Side-chain changes in a nanobody against archaeal elongation factor 1-beta

The target was archaeal elongation factor 1-beta: MSARVLVTLKVYPVDIEVDLDDLAKRIAEGLPKEYKLLDYKKEPIAFGLNALMTLISIPEETVGGTEDLEERVKRVDGVSEVEVLFVRRVS

The starting nanobody, numbered sequentially along its chain, was: QVQLVESGGGLVQSGDSLRLSCTASGRDFEFFNMGWYRQAPGKRRELVADIDTAGITKYADSVKGRFTISRDNTKDTVYLQMNSLKPEDTAVYYCNARSEMIGLDYWGKGTQVTVSS

Predicted structure:
């Protein structure tokens, strides 16, 4: 396996009615084949509002680092904002 | 999501060896820290051995020198080689997978190891 970069991307939904399991599925379906959604969890950020925490791998040599990933996820229906929390290279 | 299945437990005599296996299904195993925990009746679950994504291992003092943890990322499997087993090693042994980057823990259902004197 080529060297990868793991990205923890926090995804804020537009409102509390967004089904986060469905959102994760839509995110995964919208990724190019070289990116991979490895796992996700729901994280409370306020009463009744959860964010979607995602762990995504991208190739180490991705031009612009995480910028393309952020832009793609931001365009998914139901996403308000994205935030890169952690980036770690793995061999 | 990650599913963990342990195998290799059983009834053995003091001094015997056993090898436990834990296979992860449905996910990329190499990105998880893996571990073995055990729980005897009436006791708390305790760490036995841990192996991180870089292959660095840690052991409980009570098993150091007798047990060896290893992983095979091509088979999505973590192993626990248990030598010189003692009656006090009797417990249910649980496989654990952790993703530190998003704070998730996964647990297997456990496999029973019973060591008779």
């Amino acid at each position: 396996m080529s060297a990868r970069v793991l990205v923890t991307l926090k995804v804020y939904p537009v409102d509390i009615e967004v089904d986060l399991d469905d959102l994760a599925k839509r995110i995964a379906e919208g990724l190019p084949k070289e990116y991979k959604l490895l796992d996700y969890k729901k994280e409370p950020i306020a009463f009744g509002l959860n964010a979607l925490m995602t762990l995504i791998s991208i190739p180490e040599e991705t031009v612009g680092g995480t910028e393309d990933l952020e832009e793609r996820v931001k365009r998914v229906d139901g996403v308000s904002e994205v935030e890169v929390l952690f980036v770690r290279r793995v061999s | 999501q990650v599913q963990l299945v342990e195998s290799g437990g059983g009834l053995v005599q003091s001094g015997d060896s056993l090898r436990l296996s834990c296979t992860a299904s449905g996910r990329d195993f190499e990105f998880f820290n893996m571990g073995w925990y055990r729980q005897a009746p009436g006791k708390r679950r305790e760490l036995v051995a841990d192996i991180d994504t870089a292959g660095i291992t840690k052991y409980a003092d009570s098993v150091k020198g007798r047990f060896t943890i290893s992983r095979d990322n091509t088979k999505d499997t973590v192993y626990l080689q248990m030598n010189s087993l003692k009656p006090e090693d009797t417990a249910v042994y649980y496989c654990n997978a952790r993703s530190e980057m998003i704070g998730l823990d996964y647990w297997g259902k456990g496999t029973q190891v019973t060591v008779s004197s």

All structures and binding changes here were computed by a model assessing predicted interfaces, and none was measured.

The first variant, D28L+L104Y, decreased predicted affinity. It removed a negative charge from the binder's CDR1 loop and put an aromatic ring in CDR3. Neither it nor the starting nanobody could be placed reliably on the target, so no contacts explained the result. The starting sequence remained the working design.

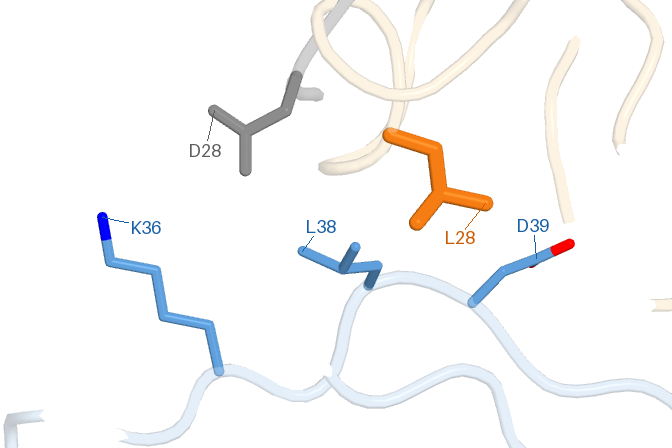
D28L near target K36, L38 and D39, with the old side chain in gray, the new one in orange and target residues in blue. Each close-up shows one of several predicted models, with close polar atoms joined by dashes; the text follows the consensus of the predictions, so the two can differ.

L104N in CDR3 increased predicted affinity and became the working design. The nanobody now settled against the target's strands, where N104 lay against target D39 and K41 and hydrogen bonded to D39 and the backbone of Y40. A short amide can both donate and accept hydrogen bonds, which plausibly helped position this version of the loop.

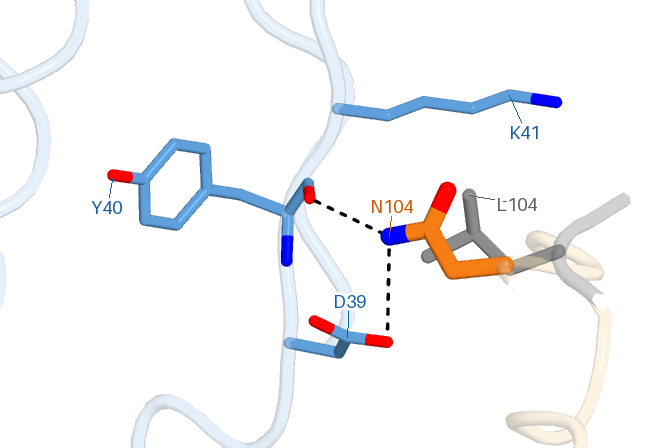
L104N with target D39, Y40 and K41.

With S99W+I102L+N104L, all in CDR3, predicted affinity increased again. Binder W99 kept the serine's hydrogen bond to target D39, while its larger ring also reached L38 and L55. Binder L102 retained the isoleucine's contacts with target D39, Y40 and L55 and its backbone hydrogen bond to K41, and added M53 and T54. Position 104, back to leucine, lost its hydrogen bonds and touched only target K41.

Elsewhere, binder M101 gained contacts with target V7 and V87 and a backbone hydrogen bond to T8. Binder D28 and F31 left target L38, and binder E100 left target L6. Broader nonpolar packing probably outweighed the losses, though no single change could be credited. All three were carried forward.

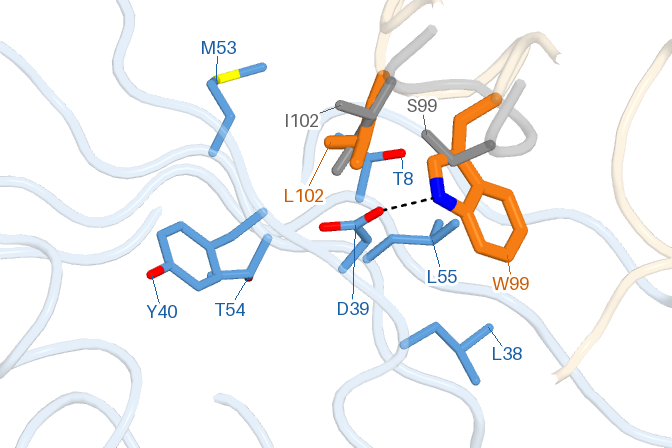
S99W and I102L with target T8, L38, D39, Y40, M53, T54 and L55.

F31L+W99R+L102Y decreased predicted affinity sharply and was dropped. Binder F31, in CDR1, had rested on target V90, while binder W99 and L102 shared the surface around target L55. The variant had no dependable binding position. A charge at 99 or extra bulk at 102 may have disrupted the packing, but the three effects could not be separated.

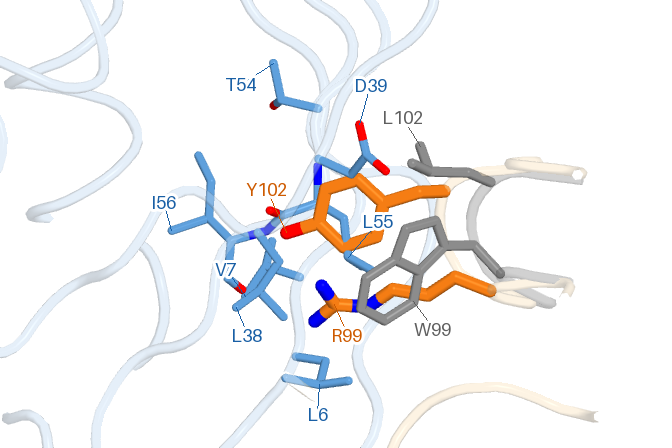
W99R and L102Y laid onto the earlier design's pose, near target L6, V7, L38, D39, T54, L55 and I56.

Predicted affinity decreased with M101F in CDR3, so methionine stayed. It had nestled among target L6, V7, L55, F86, V87 and R88. Phenylalanine kept only the R88 contact and the backbone hydrogen bond to target T8. Both side chains are hydrophobic, which suggested that this patch suited a flexible, unbranched chain better than a rigid ring.

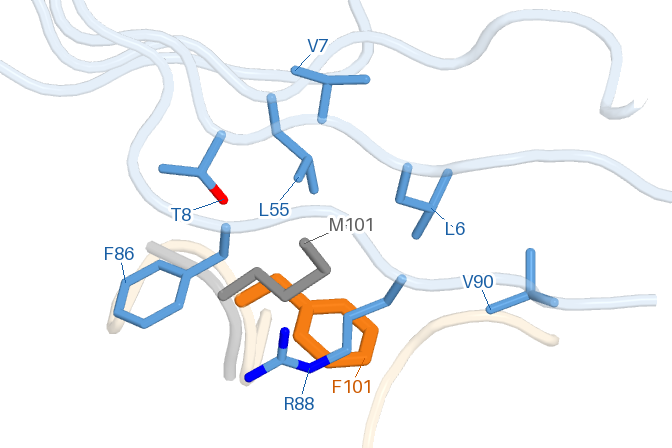
M101F with target L6, V7, T8, L55, F86, R88 and V90.

T53Q+G103D increased predicted affinity, and both changes entered the working design. In CDR2, Q53 grazed target V90, where threonine had made no lasting contact. In CDR3, D103 kept glycine's backbone hydrogen bond to target K41. The clearer gains lay elsewhere: binder D28 met target L38, and binder E100 formed a salt bridge with target R88. The pair may have acted indirectly, by adjusting how the loops sat.

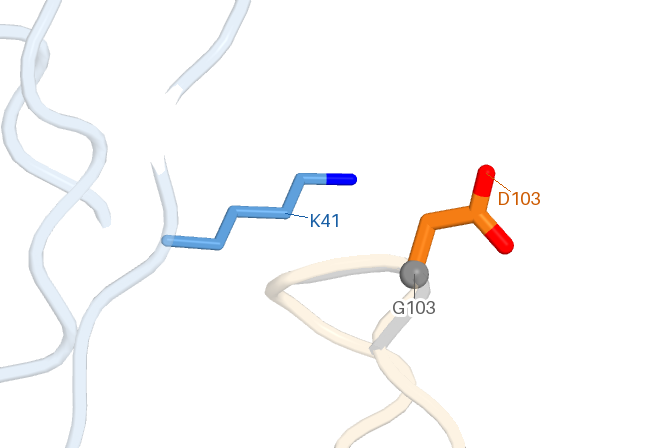
G103D beside target K41.

T57I left predicted affinity essentially unchanged and was not kept. Neither residue at this CDR2 position engaged the target consistently, so the added hydrophobic surface apparently had nothing to cover.

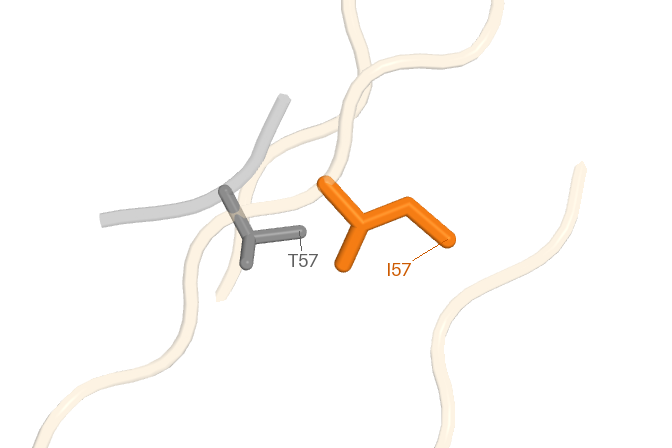
T57I, with no target residue near enough to be drawn.

A large decrease in predicted affinity followed M101I+L102I+D103E, which was discarded. These CDR3 positions had supplied packing around target L55 and backbone hydrogen bonds to T8 and K41, and the variant could no longer be placed with confidence. The changes looked conservative, but isoleucine branches next to the backbone and glutamate is longer than aspartate. Any of these differences in shape might have spoiled a close fit.

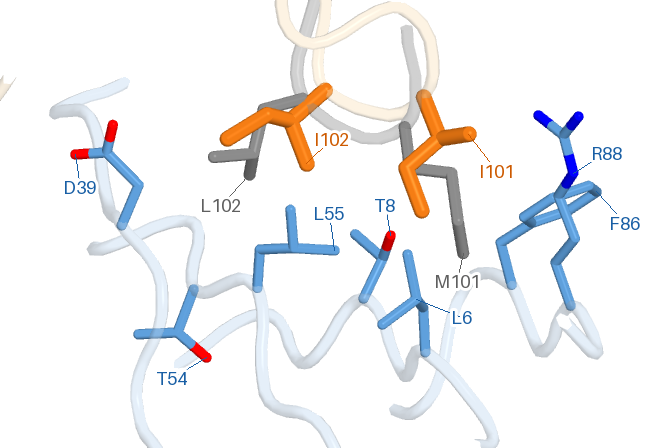
M101I and L102I with target L6, T8, D39, T54, L55, F86 and R88.

E100Y, in CDR3, decreased predicted affinity steeply. Glutamate had paired with the positive charge of target R88, whereas tyrosine found no stable partner on the target. Losing the charge may have contributed, as may the difficulty of fitting a bulky ring between binder W99 and M101. The working design kept E100.

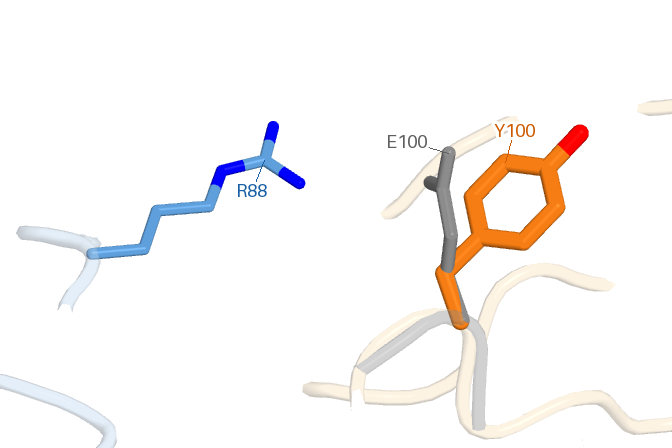
E100Y beside target R88.

For W99F, predicted affinity also decreased greatly, and tryptophan was retained. Phenylalanine still lay against target L38, D39 and L55, but it lacks tryptophan's ring NH, and the hydrogen bond to D39 disappeared. New contacts from binder F31 to target L6 and from binder L104 to target D39 did not compensate. This CDR3 position seemed to favor a broad ring combined with a hydrogen bond donor.

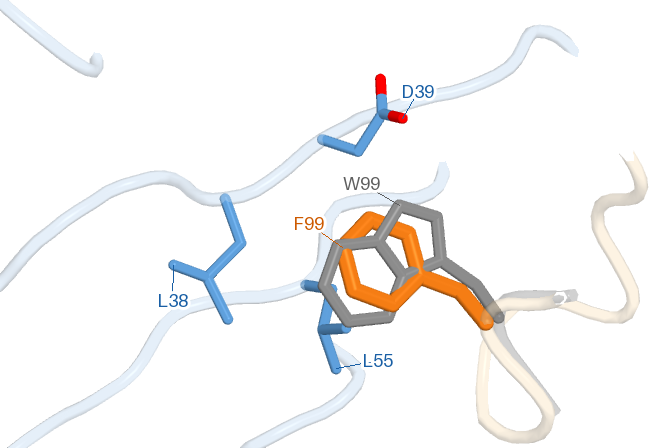
W99F with target L38, D39 and L55.

F31L on its own increased predicted affinity and was carried forward. In CDR1, phenylalanine had by now been touching target L38 and V90, and leucine kept only L38. The salt bridge from binder E100 to target R88 vanished too, so the contacts did not explain the gain. The result did suggest that this bridge was dispensable here, and that the earlier drop with F31L+W99R+L102Y owed more to the CDR3 changes.

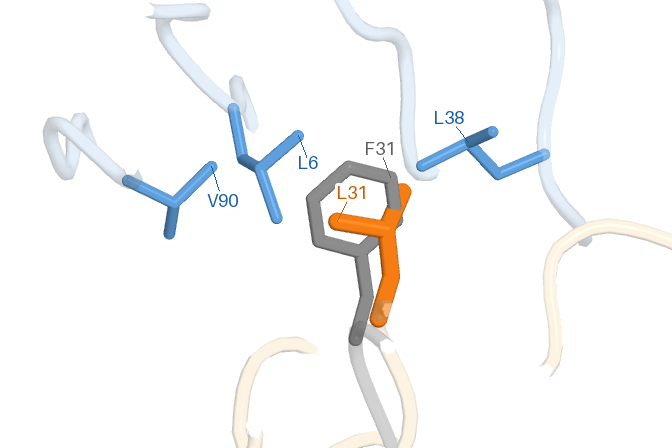
F31L with target L6, L38 and V90.

L31W+Q53E+M101T, one change in each loop, brought a large decrease in predicted affinity and was set aside. Binder L31 had contacted target L38, binder Q53 had brushed target R88 and V90, and binder M101 had occupied the patch around target V7 and F86. No reliable arrangement emerged for the variant. Threonine was plausibly too short and polar for that patch, although the ring at 31 or the charge at 53 could also have mattered.

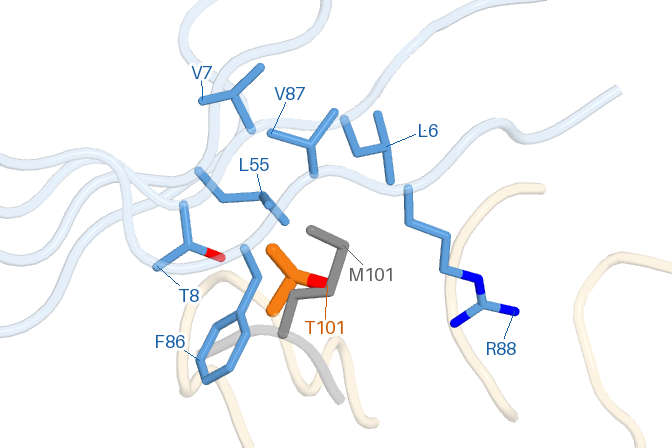
M101T laid onto the earlier design's pose, with target L6, V7, T8, L55, F86, V87 and R88.

Predicted affinity decreased sharply with L102N, so leucine stayed. This CDR3 leucine had spanned target D39 and Y40 on one strand and M53, T54 and L55 on another. With asparagine, the whole nanobody's placement became uncertain. Because the two side chains are similar in size, the likely cost was putting a polar amide where nonpolar packing was needed.

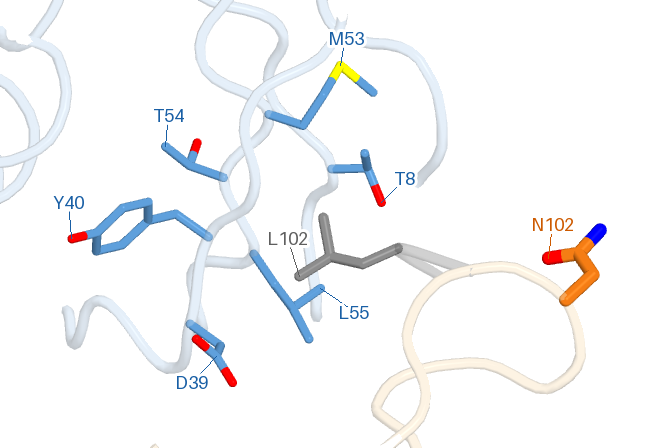
L102N laid onto the earlier design's pose, with target T8, D39, Y40, M53, T54 and L55.

L104Q in CDR3 decreased predicted affinity and was not adopted. Leucine had only skimmed target D39 and Y40. Glutamine did likewise and also brushed K41, while binder L31 picked up target V90. These contacts offered no clear reason for the decrease. The earlier benefit of an amide at 104 had come with the shorter asparagine and a different surrounding loop.

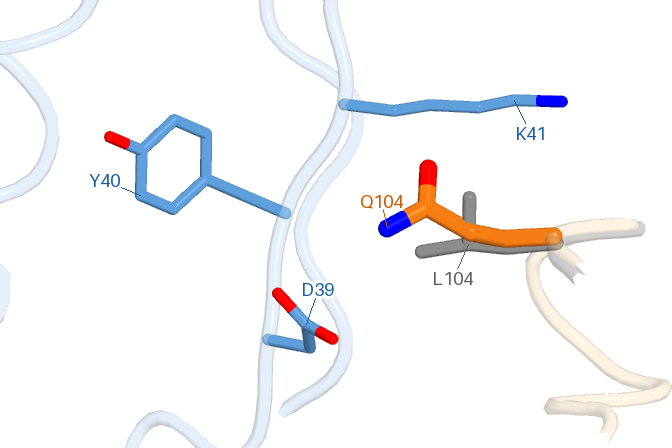
L104Q with target D39, Y40 and K41.

Q53V+L102R decreased predicted affinity by a wide margin, leaving the working design as it was. The variant had no well-defined position on the target. Binder Q53 had made only glancing contact with target R88 and V90, so the likelier cause was a long, charged arginine in leucine's place against target M53 and L55, though neither change was tested alone.

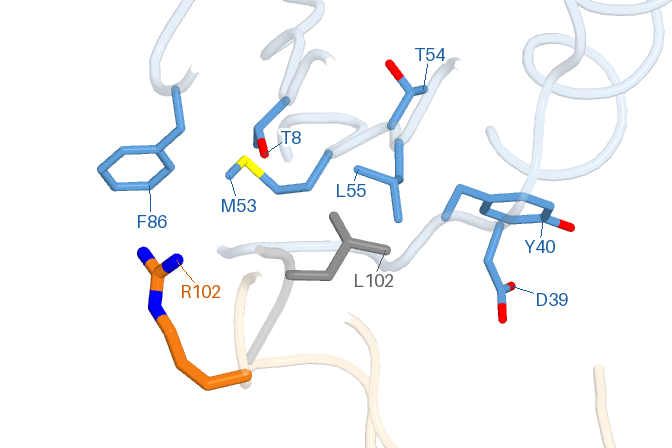
L102R laid onto the earlier design's pose, with target T8, D39, Y40, M53, T54, L55 and F86.

With D28S+L102T+L104Y, predicted affinity decreased greatly, and none of the changes was kept. In CDR1, D28 had formed a salt bridge with target K36 and leaned on L38. Serine removed that charge, threonine shortened the side chain facing target L55, and tyrosine added bulk at the fringe near target D39 and Y40. Each could have contributed, but the modelled complex was too uncertain to tell.

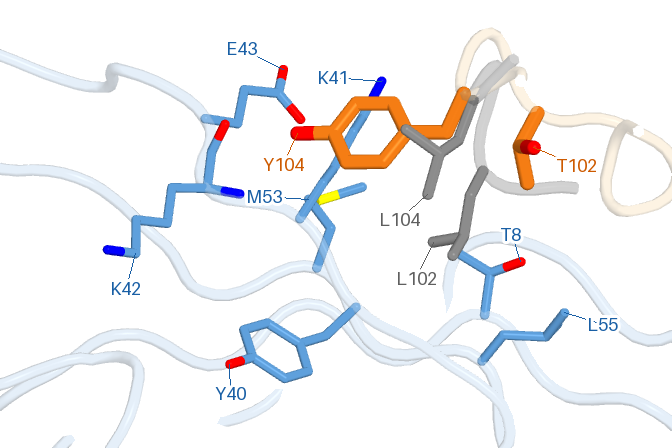
L102T and L104Y laid onto the earlier design's pose, with target T8, Y40, K41, K42, E43, M53 and L55.

The best design overall carried F31L+T53Q+S99W+I102L+G103D, with position 104 back at its original leucine. It had a confidently modelled interface and far higher predicted affinity than the start.

Its sequence was: QVQLVESGGGLVQSGDSLRLSCTASGRDFELFNMGWYRQAPGKRRELVADIDQAGITKYADSVKGRFTISRDNTKDTVYLQMNSLKPEDTAVYYCNARWEMLDLDYWGKGTQVTVSS

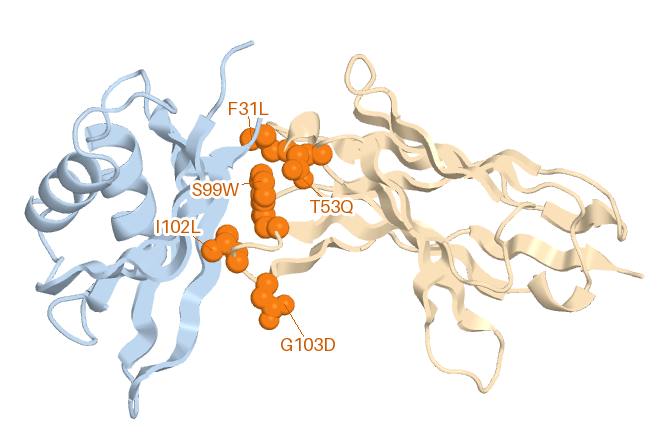
The whole final complex, with the target in pale blue, the binder in pale orange and side chains that differ from the start as orange spheres.

Overall, the predictions favored a binder whose CDR3 carried the interface across the target's strands. They preferred tryptophan at 99, covering target L38 and L55 while hydrogen bonding to D39, flexible methionine at 101 in the largely hydrophobic patch around target V7 and F86, and leucine at 102 against target Y40, M53 and L55. Hydrogen bonds framed this core, from the backbone of binder 101 to target T8, from the backbones of binder 102 and 103 to target K41, and from binder Y106 to target D39. In CDR1, leucine at 31 met target L38, and acidic D28 paired with target K36, although binder R27 left a like charge near that lysine.

The single changes predicted to be worth avoiding were phenylalanine at 99 or 101, tyrosine at 100, asparagine at 102 and glutamine at 104. Every variant that replaced binder W99, M101 or L102 lost predicted affinity, even with chemically similar residues, so shape and hydrogen bonding appeared to matter alongside hydrophobicity.